# A minibinder against a Rhodococcus uracil-DNA glycosylase-like protein

The surface this binder covers is made of a stretch of strand, the helices beside it and a loop rich in proline and leucine. It belongs to a uracil-DNA glycosylase-like domain-containing protein from Rhodococcus. The 70-residue minibinder meets it with two helices, a short strand and their connecting loops.

Target sequence: MLRWRIDTARSIPLFDPDDGGDAARCLVLLESPGPKTMRPGGTNMCSFDNPDRTNPVLKSVFADAGIDRVQCVKWNIVPWAVLDDAGHPVSPTASVLGEAGPYVGELMALLPKLEVVFVLGAKALDGYMRVITASAPTRLLPVIAAPHPSARNAHAPAAARQRLINAALSVATHLEKAPEPRTVLR

Starting binder: MADDLSPEKARELREYAKKLRAWKKRFDAGDAVAIVPPEGANSPEDFWLFARLYGVVVKDGRDVEDLLAR

This is the structural model for those sequences.
């Protein structure tokens, strides 16, 4: 964590200590932290408890699907807020996704018990696929990809929420399987 | 890499490319999708090859044959 801040000279939130740490079996990936997370009065954490338009929905969906946060690590495909020259949030470019990829790859190397990756939104999916093409992991993990939980996607909010629950139930299926030694790691 | 593919491996890549396109179409329509590894992918070379299929087929929208011809 500290080395990543030094290497990039960027503000990067902390992992939430209430999540699974190195025991996590699910990696939950969003796009990038919101700028308010790092401001005074912000949580300074990538947390299900952040009071924004995304994390309360996701926390509620996980509760409905029966996913315990201690099974998970929640993170962003770009660990820092992506801002234009005027300080406004923007979507990451391919260049930014390429810069961020090695840090996500390093995170995954620190999480040896992962069984599934839950990816939320098109940019997070594209960033994750960039990571797995740029690194040399010994195996592919299953990916559950779902639309971002943002209210801006929701012309039919109940249906959009149900799609997230169904995706989370698919994640829960992977987490209900008993942990086994990986055959690739002999 | 591509110039050493057996006919059986090339067939597996074509079938997986169809799955990738179907998953992307559903995802773009707002559905959640499960993207699972191909059965029997067990080497770094297999992983790299199937991950490149995502780049070629899904992100670029190109024919899988462009990858297989290399």
């Amino acid at each position: 964590m500290l080395r990543w801040r030094i290497d990039t000279a960027r503000s990067i939130p902390l992992f939430d200590p209430d999540d699974g740490g190195d025991a996590a079996r699910c990696l939950v990936l969003l796009e990038s932290p919101g700028p308010k997370t790092m401001r005074p009065g912000g949580t300074n954490m990538c947390s299900f408890d952040n009071p924004d338009r995304t994390n309360p929905v996701l926390k509620s969906v996980f509760a409905d699907a029966g996913i315990d946060r201690v099974q998970c690590v929640k993170w962003n495909i770009v660990p820092w807020a992506v801002l234009d020259d005027a300080g406004h949030p923007v979507s990451p470019t391919a260049s930014v996704l390429g810069e961020a990829g090695p840090y996500v790859g390093e995170l995954m190397a620190l999480l040896p018990k992962l069984e599934v990756v839950f990816v939320l939104g098109a940019k997070a999916l594209d960033g994750y696929m960039r990571v797995i093409t740029a690194s040399a992991p010994t195996r592919l993990l299953p990916v559950i990809a779902a639309p971002h939980p943002s209210a801006r996607n929701a012309h039919a909010p109940a249906a959009a929420r149900q799609r997230l629950i169904n995706a989370a139930l698919s994640v829960a299926t992977h987490l209900e399987k008993a942990p086994e030694p990986r055959t690739v790691l002999r | 890499m591509a110039d050493d593919l057996s006919p059986e491996k090339a067939r597996e890549l074509r079938e997986y490319a169809k799955k990738l396109r179907a998953w992307k179409k559903r995802f773009d329509a707002g559905d959640a999708v499960a993207i699972v590894p191909p059965e029997g992918a067990n080497s770094p070379e297999d992983f790299w090859l199937f991950a490149r299929l995502y780049g070629v087929v899904v992100k670029d929208g190109r024919d899988v044959e462009d990858l297989l011809a290399r």

All structures and binding outcomes here are computer predictions, not measurements. Each variant is made from the best design so far, the incumbent, and compared with it. Every edit is to the binder.

## The first helix and the loop after it

We begin with Gly30Ser, in the loop after the binder's first helix, where glycine only grazes the target's Pro147 and Arg163. Should this edit be made, recognition of the target is predicted to deteriorate. The variant has no reliable pose to inspect, but the loop may need glycine's small size or backbone freedom.

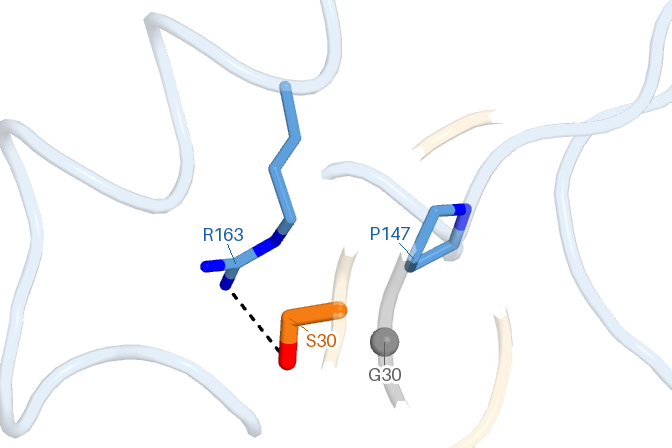
Gly30Ser beside target Pro147 and Arg163, with the old residue in gray, the new one in orange and the target's residues in blue. These views use one predicted model apiece and draw its polar contacts as dashes; some don't hold up in repeat predictions, and the text doesn't count them.

Next come Phe27Glu and Phe50Leu together. Phe27, on the first helix, rests against the target's Ala122, Leu125, Ala145 and Ala146, while Phe50, on the second, just brushes target Leu140. Once both edits are in, binding is expected to decrease relative to the incumbent. The binder's placement becomes uncertain. A carboxylate on that nonpolar patch is my suspect, though the two edits cannot be separated.

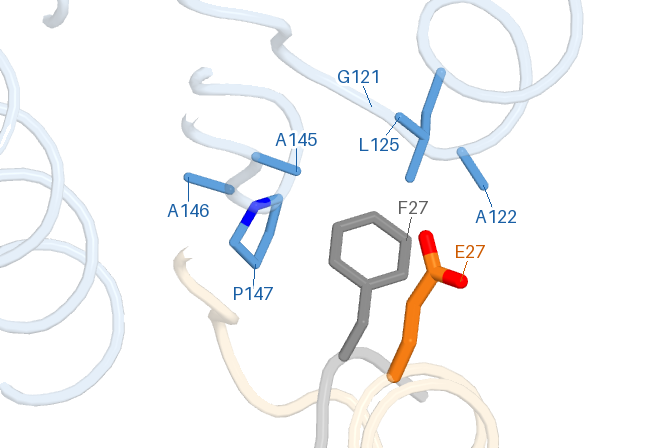
Phe27Glu among target Ala122, Leu125, Ala145 and Ala146.

Gly30Leu with Phe50Val changes two residues at the fringe, the glycine near target Pro147 and Arg163 and the phenylalanine near target Leu140. In a word, the prediction is worse. Again no dependable pose emerges. Trouble at position 30 would agree with the serine result, but Val50 may contribute. The starting design remains the incumbent.

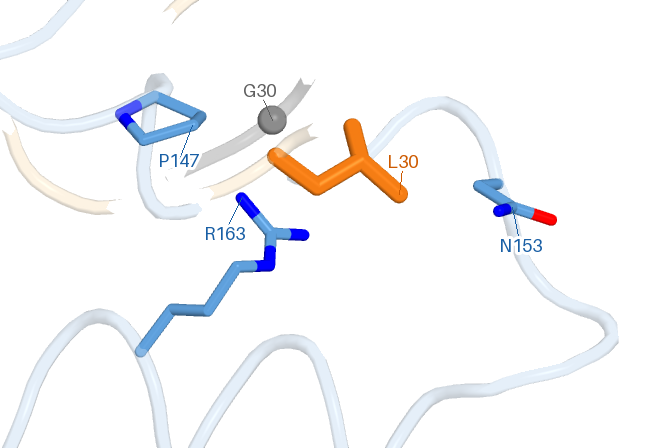
Gly30Leu near target Pro147, Asn153 and Arg163.

## The faces of the two helices

Phe47Leu and Arg52Gln both fall on the second helix. Phe47 lies against the target loop at Pro137, Arg139 and Leu140, and Arg52 hardly reaches target Thr133. With the pair entered, predicted affinity is greatly improved, and this variant becomes the incumbent.

Leu47 now sits against target Thr138, Arg139 and Leu140, and Gln52 hydrogen-bonds to the backbone of target Thr133. The binder's Ala51 picks up target Pro137 and its Val58 reaches target Leu125 and Met129, although its Ile35 loses Met129. I read this as the helix settling more closely, helped by a smaller hydrophobe, a neutral amide or both.

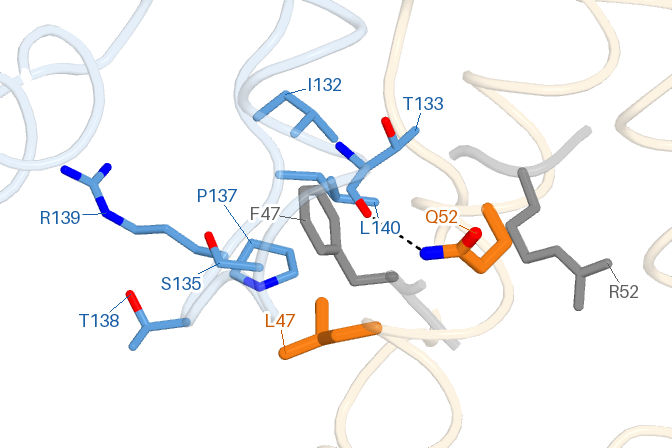
Phe47Leu and Arg52Gln along target Thr133, Pro137, Thr138, Arg139 and Leu140.

Phe27Met with Lys59Gln replaces the ring on the alanine-rich patch and a second-helix lysine that lies against target Met129 and Arg130, close to the arginine's like charge. The computed verdict is sharply reduced binding. No trustworthy pose results. Removing a repulsion ought to be harmless, so I suspect the loss of the ring, which this pair alone cannot establish.

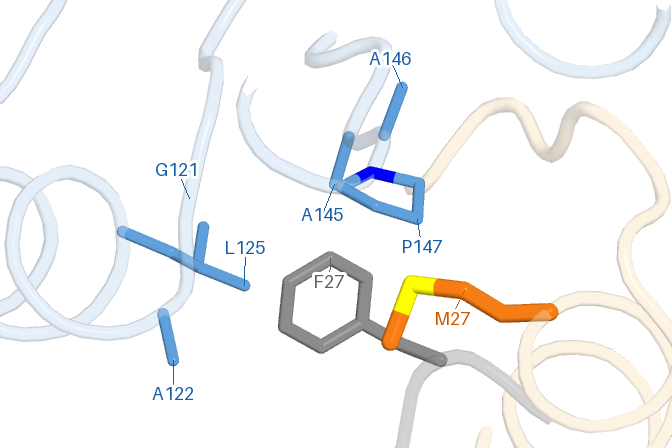
Phe27Met facing target Ala122, Leu125, Ala145 and Ala146.

Gly55Asn adds a side chain where the second helix skims target Thr133. Taken alone, this variant is predicted to bind far less tightly than the incumbent. Asn55 presses on Thr133, the binder's Ala51 shifts from target Pro137 to Thr133, and its Leu47 gains Pro137. Further along, binder Val58 loses target Leu125 and Met129. The added bulk probably props the helix away from the surface.

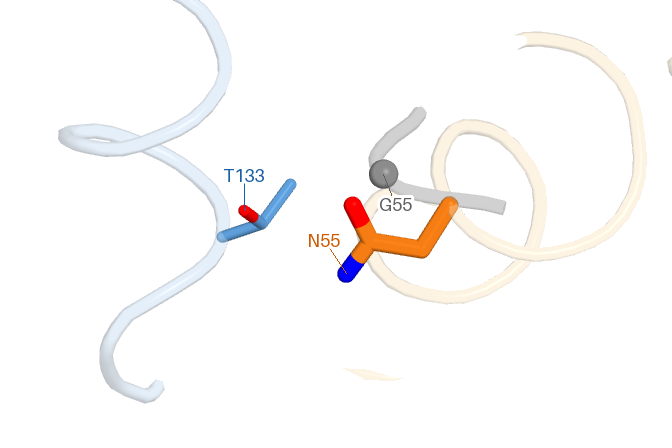
Gly55Asn next to target Thr133.

## The strand pairing and its surroundings

Val36Glu sits in the loop just past the binder's strand, where valine has no lasting contact with the target. Should glutamate go in, modelled recognition improves, and the edit is carried forward. Glu36 lies against target Pro142 and hydrogen-bonds to target His174. The longer side chain seems to bridge a gap, offering its methylenes to the proline and its carboxylate to the histidine.

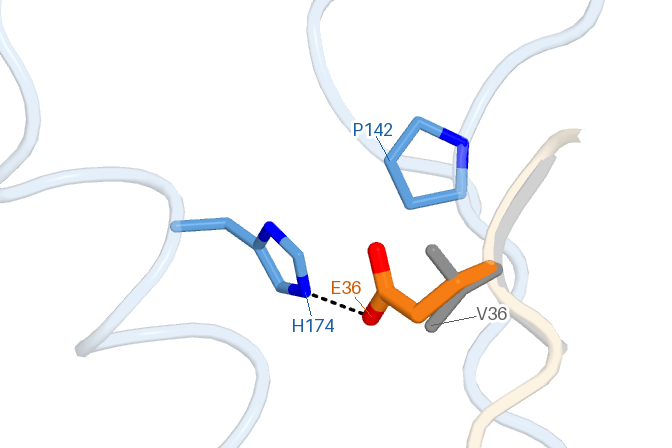
Val36Glu with target Pro142 and His174.

Ile35Leu is on the strand itself, where isoleucine shares a main-chain hydrogen bond with target Val143. Once leucine is in place, binding is expected to stay about level, so the incumbent stands. The bond persists, and the binder's Lys24 gains contact with target Leu125. A similar hydrophobe presumably does little to disturb a bond between backbones.

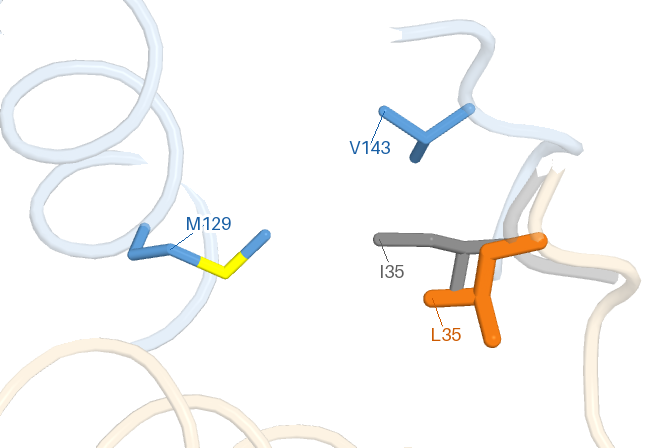
Ile35Leu near target Met129 and Val143.

Lys59Ile changes only the lysine lying against target Met129 and the positively charged Arg130. If I had to sum up the prediction in a word, it would be neutral, and the edit is not kept. Isoleucine touches both residues, while binder Ala51 loses target Pro137. Removing the like charge is apparently insufficient by itself.

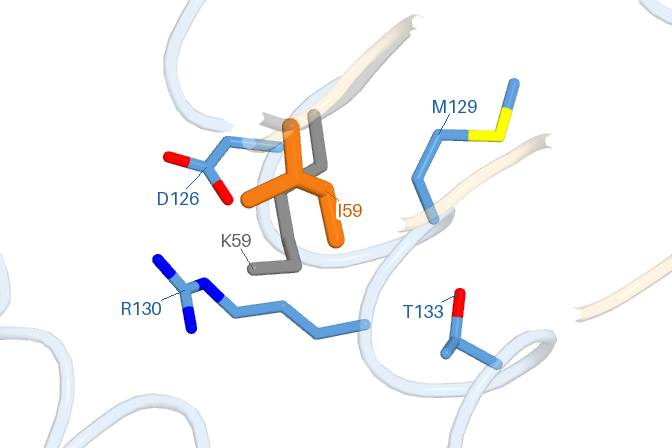
Lys59Ile beside target Asp126, Met129, Arg130 and Thr133.

Val33Tyr alters the strand residue whose backbone bonds to that of target Ala145. With this edit entered, computed affinity is much worse. The hydrogen bond survives, but binder Ala32 loses target Ala146 and binder Pro38 loses target Leu140. Contacts slip on both sides of the strand, which suggests that the bulky ring disturbs how the whole segment sits.

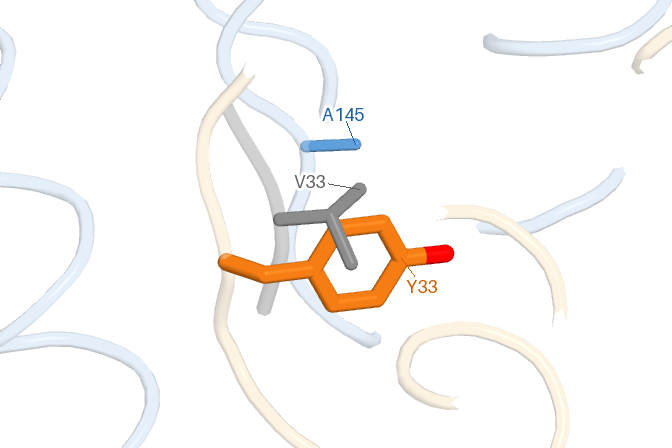
Val33Tyr opposite target Ala145.

Phe27Met now comes by itself, replacing the ring that covers target Gly121, Ala122, Leu125, Ala145 and Ala146. The verdict is a large predicted loss of binding. The variant cannot be placed with confidence. This edit is thus enough to do severe harm without Lys59Gln. Methionine is hydrophobic too, so the patch probably calls for the breadth and rigidity of the ring.

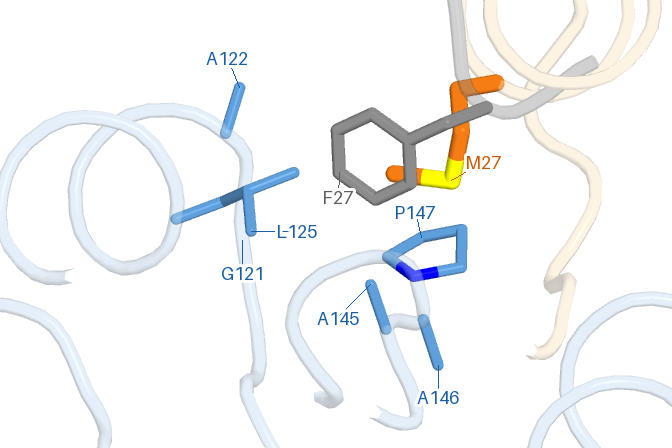
Phe27Met against target Gly121, Ala122, Leu125, Ala145 and Ala146.

Ile35Met returns to the residue paired through its backbone with target Val143. On its own, this variant is expected to bind about as tightly as the incumbent, which keeps its isoleucine. Met35 holds the hydrogen bond and adds packing against Val143, to no evident benefit. Three hydrophobes now fare alike here, consistent with the backbone doing most of the work.

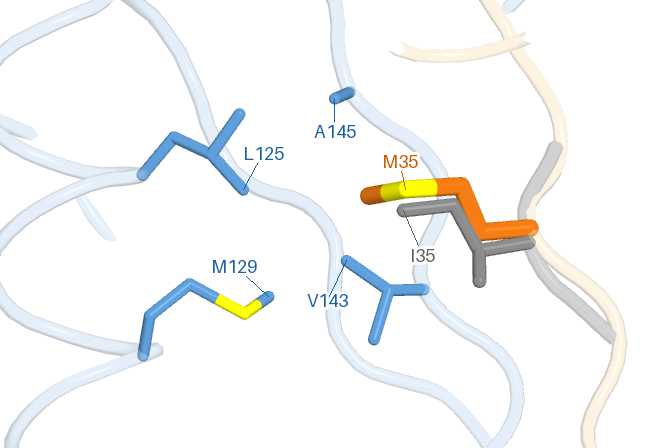
Ile35Met among target Leu125, Met129, Val143 and Ala145.

Ala32Leu enlarges the loop residue just before the strand, which nestles against target Ala146 and Ala167. Should the edit be made, recognition is predicted to deteriorate severely. There is no credible pose, but the incumbent's geometry suggests a space that fits a methyl group and would be crowded by leucine.

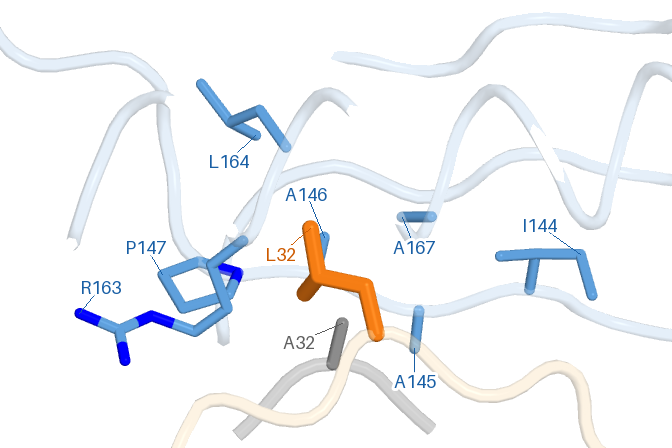
Ala32Leu laid onto the earlier design's pose, near target Ala146, Arg163, Leu164 and Ala167.

## Along the second helix

Lys59Val puts a short, branched side chain in place of the lysine against target Met129 and Arg130. Once valine is there, binding is expected to increase, and this variant takes over as incumbent. Val59 keeps both contacts without the like charge, and the backbone of binder Ala51 gains a hydrogen bond to target Thr133. Meanwhile binder Glu36 loses its bond to target His174, and binder Val58 loses target Leu125.

Charge relief cannot be the whole explanation, since isoleucine offers it too. Perhaps the smaller valine also lets the helix lie a little closer to the target.

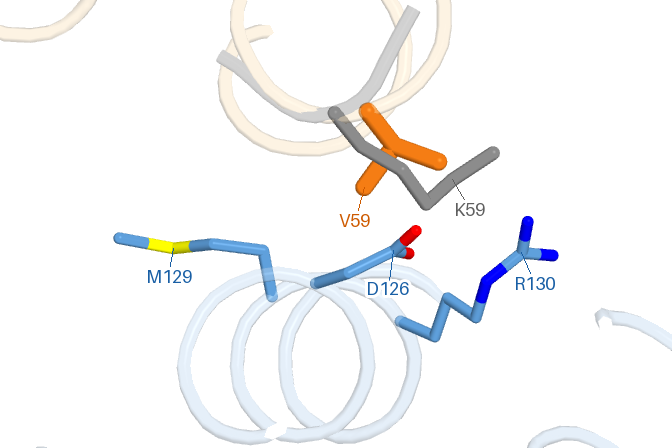
Lys59Val beside target Asp126, Met129 and Arg130.

Leu47His brings a polar ring to where leucine meets target Thr138, Arg139 and Leu140. My one word for the predicted effect is neutral, and leucine stays. His47 hydrogen-bonds to the Thr138 backbone and touches Thr138 and Arg139, but neither it nor binder Tyr54 now contacts Leu140. Binder Lys24 forms a salt bridge with target Asp126, and both Lys24 and binder Ile35 reach target Leu125. These gains may simply offset the lost nonpolar packing.

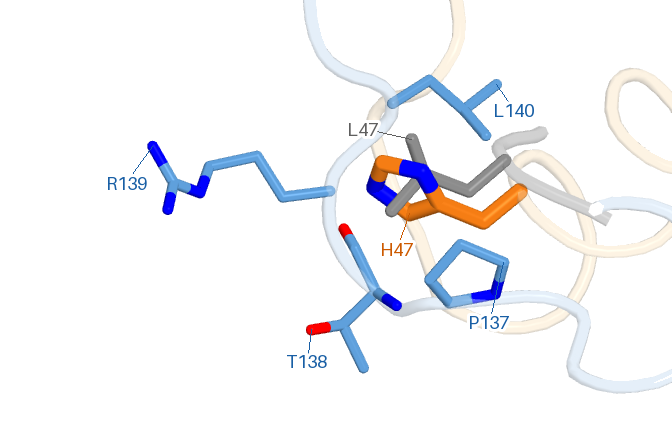
Leu47His at target Pro137, Thr138, Arg139 and Leu140.

Tyr54Leu shortens a side chain that spans target Met129, Ile132 and Leu140. With this edit in, predicted affinity worsens. Leu54 retains Met129 and Leu140 but no longer touches Ile132, so tyrosine's reach across all three is the likely advantage.

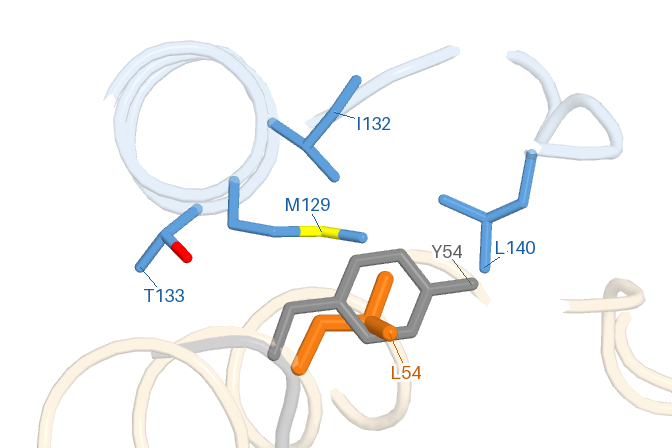
Tyr54Leu among target Met129, Ile132, Thr133 and Leu140.

## The loops flanking the strand

Ala32Tyr and Pro38Val lie on either side of the binder's strand. In the incumbent, the alanine touches target Ala146 and the proline target Leu140. The modelled verdict is greatly reduced binding.

Tyr32 contacts target Ala146, Asn166 and Ala167, and binder Glu36 regains its bond to target His174, but Val38 finds no steady partner. Binder Leu47 also loses target Thr138 and Arg139, and binder Ala51 loses target Ile132. Either the added bulk or the loss of proline's rigidity could be unseating the second helix.

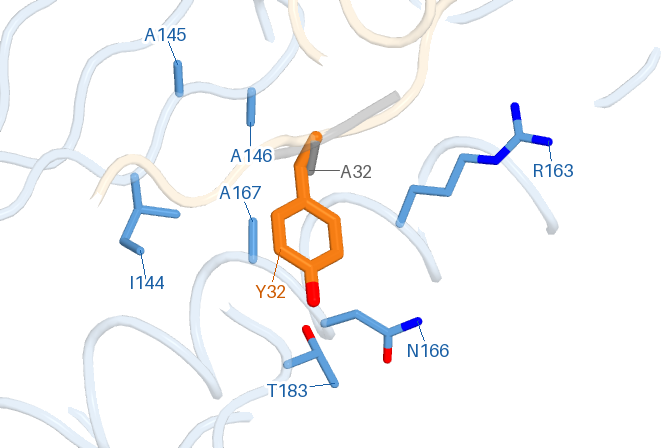
Ala32Tyr near target Ala146, Arg163, Asn166 and Ala167.

Pro37Trp replaces a loop proline that fits against target Leu140, Leu141 and Pro142. Taken alone, this variant is predicted to bind much less tightly than the incumbent. With no convincing pose, I can only infer that the indole is too large for the site or that the loop needs proline's constraint.

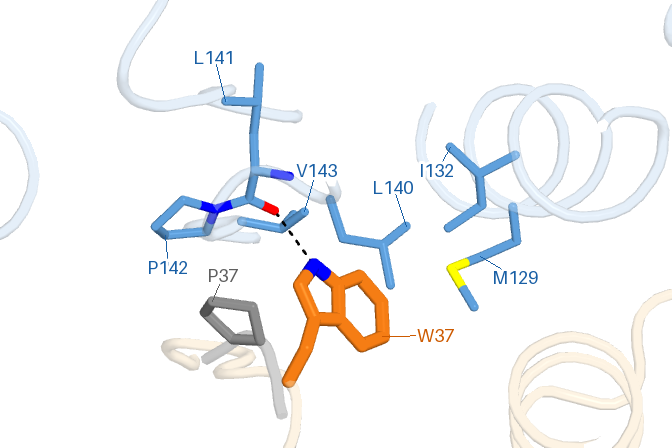
Pro37Trp by target Leu140, Leu141, Pro142 and Val143.

## What this surface asks of a binder

The best design overall carries Val36Glu, Phe47Leu, Arg52Gln and Lys59Val. It is predicted to bind far better than the start, through a confidently modelled interface.

Final binder: MADDLSPEKARELREYAKKLRAWKKRFDAGDAVAIEPPEGANSPEDLWLFAQLYGVVVVDGRDVEDLLAR

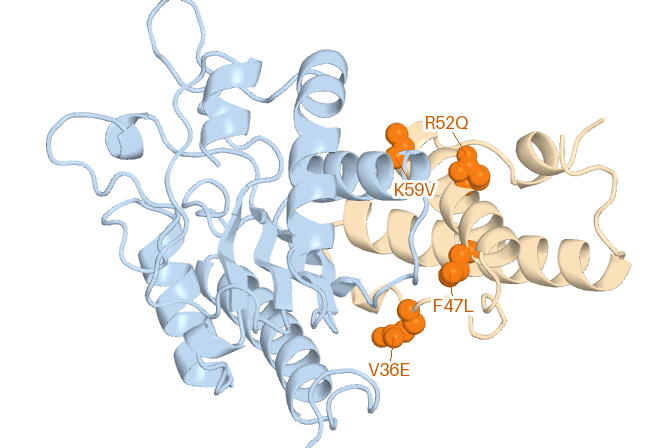
The whole final complex, with the target in pale blue, the binder in pale orange and the side chains that differ from the start as orange spheres.

The predictions favor a short strand whose backbone pairs with the target's, binder Val33 to target Ala145 and binder Ile35 to target Val143. Position 35 accepts isoleucine, leucine or methionine, whereas position 33 strongly prefers valine to tyrosine. Around the strand, they favor phenylalanine at 27 over the alanine-rich patch, glycine at 30, alanine at 32 and proline at 37, with weaker evidence for proline at 38. Glutamate is preferred to valine at 36, although its hydrogen bond is absent from the final complex.

On the second helix, they favor leucine at 47 together with glutamine at 52, and histidine serves about equally at 47. Binder Ala51, Gln52 and Gly55 all hydrogen-bond to target Thr133, while binder Tyr54, Val58 and Val59 gather around target Met129. Position 54 does better with tyrosine's reach, and position 59 with a small, uncharged valine beside target Arg130.

The changes to avoid, by these predictions, are added bulk at binder positions 30, 32, 33, 37 and 55, and loss of the aromatic rings at 27 and 54. A new contact is best judged by what happens to the rest of the interface, since several variants gain one and are predicted to bind no better.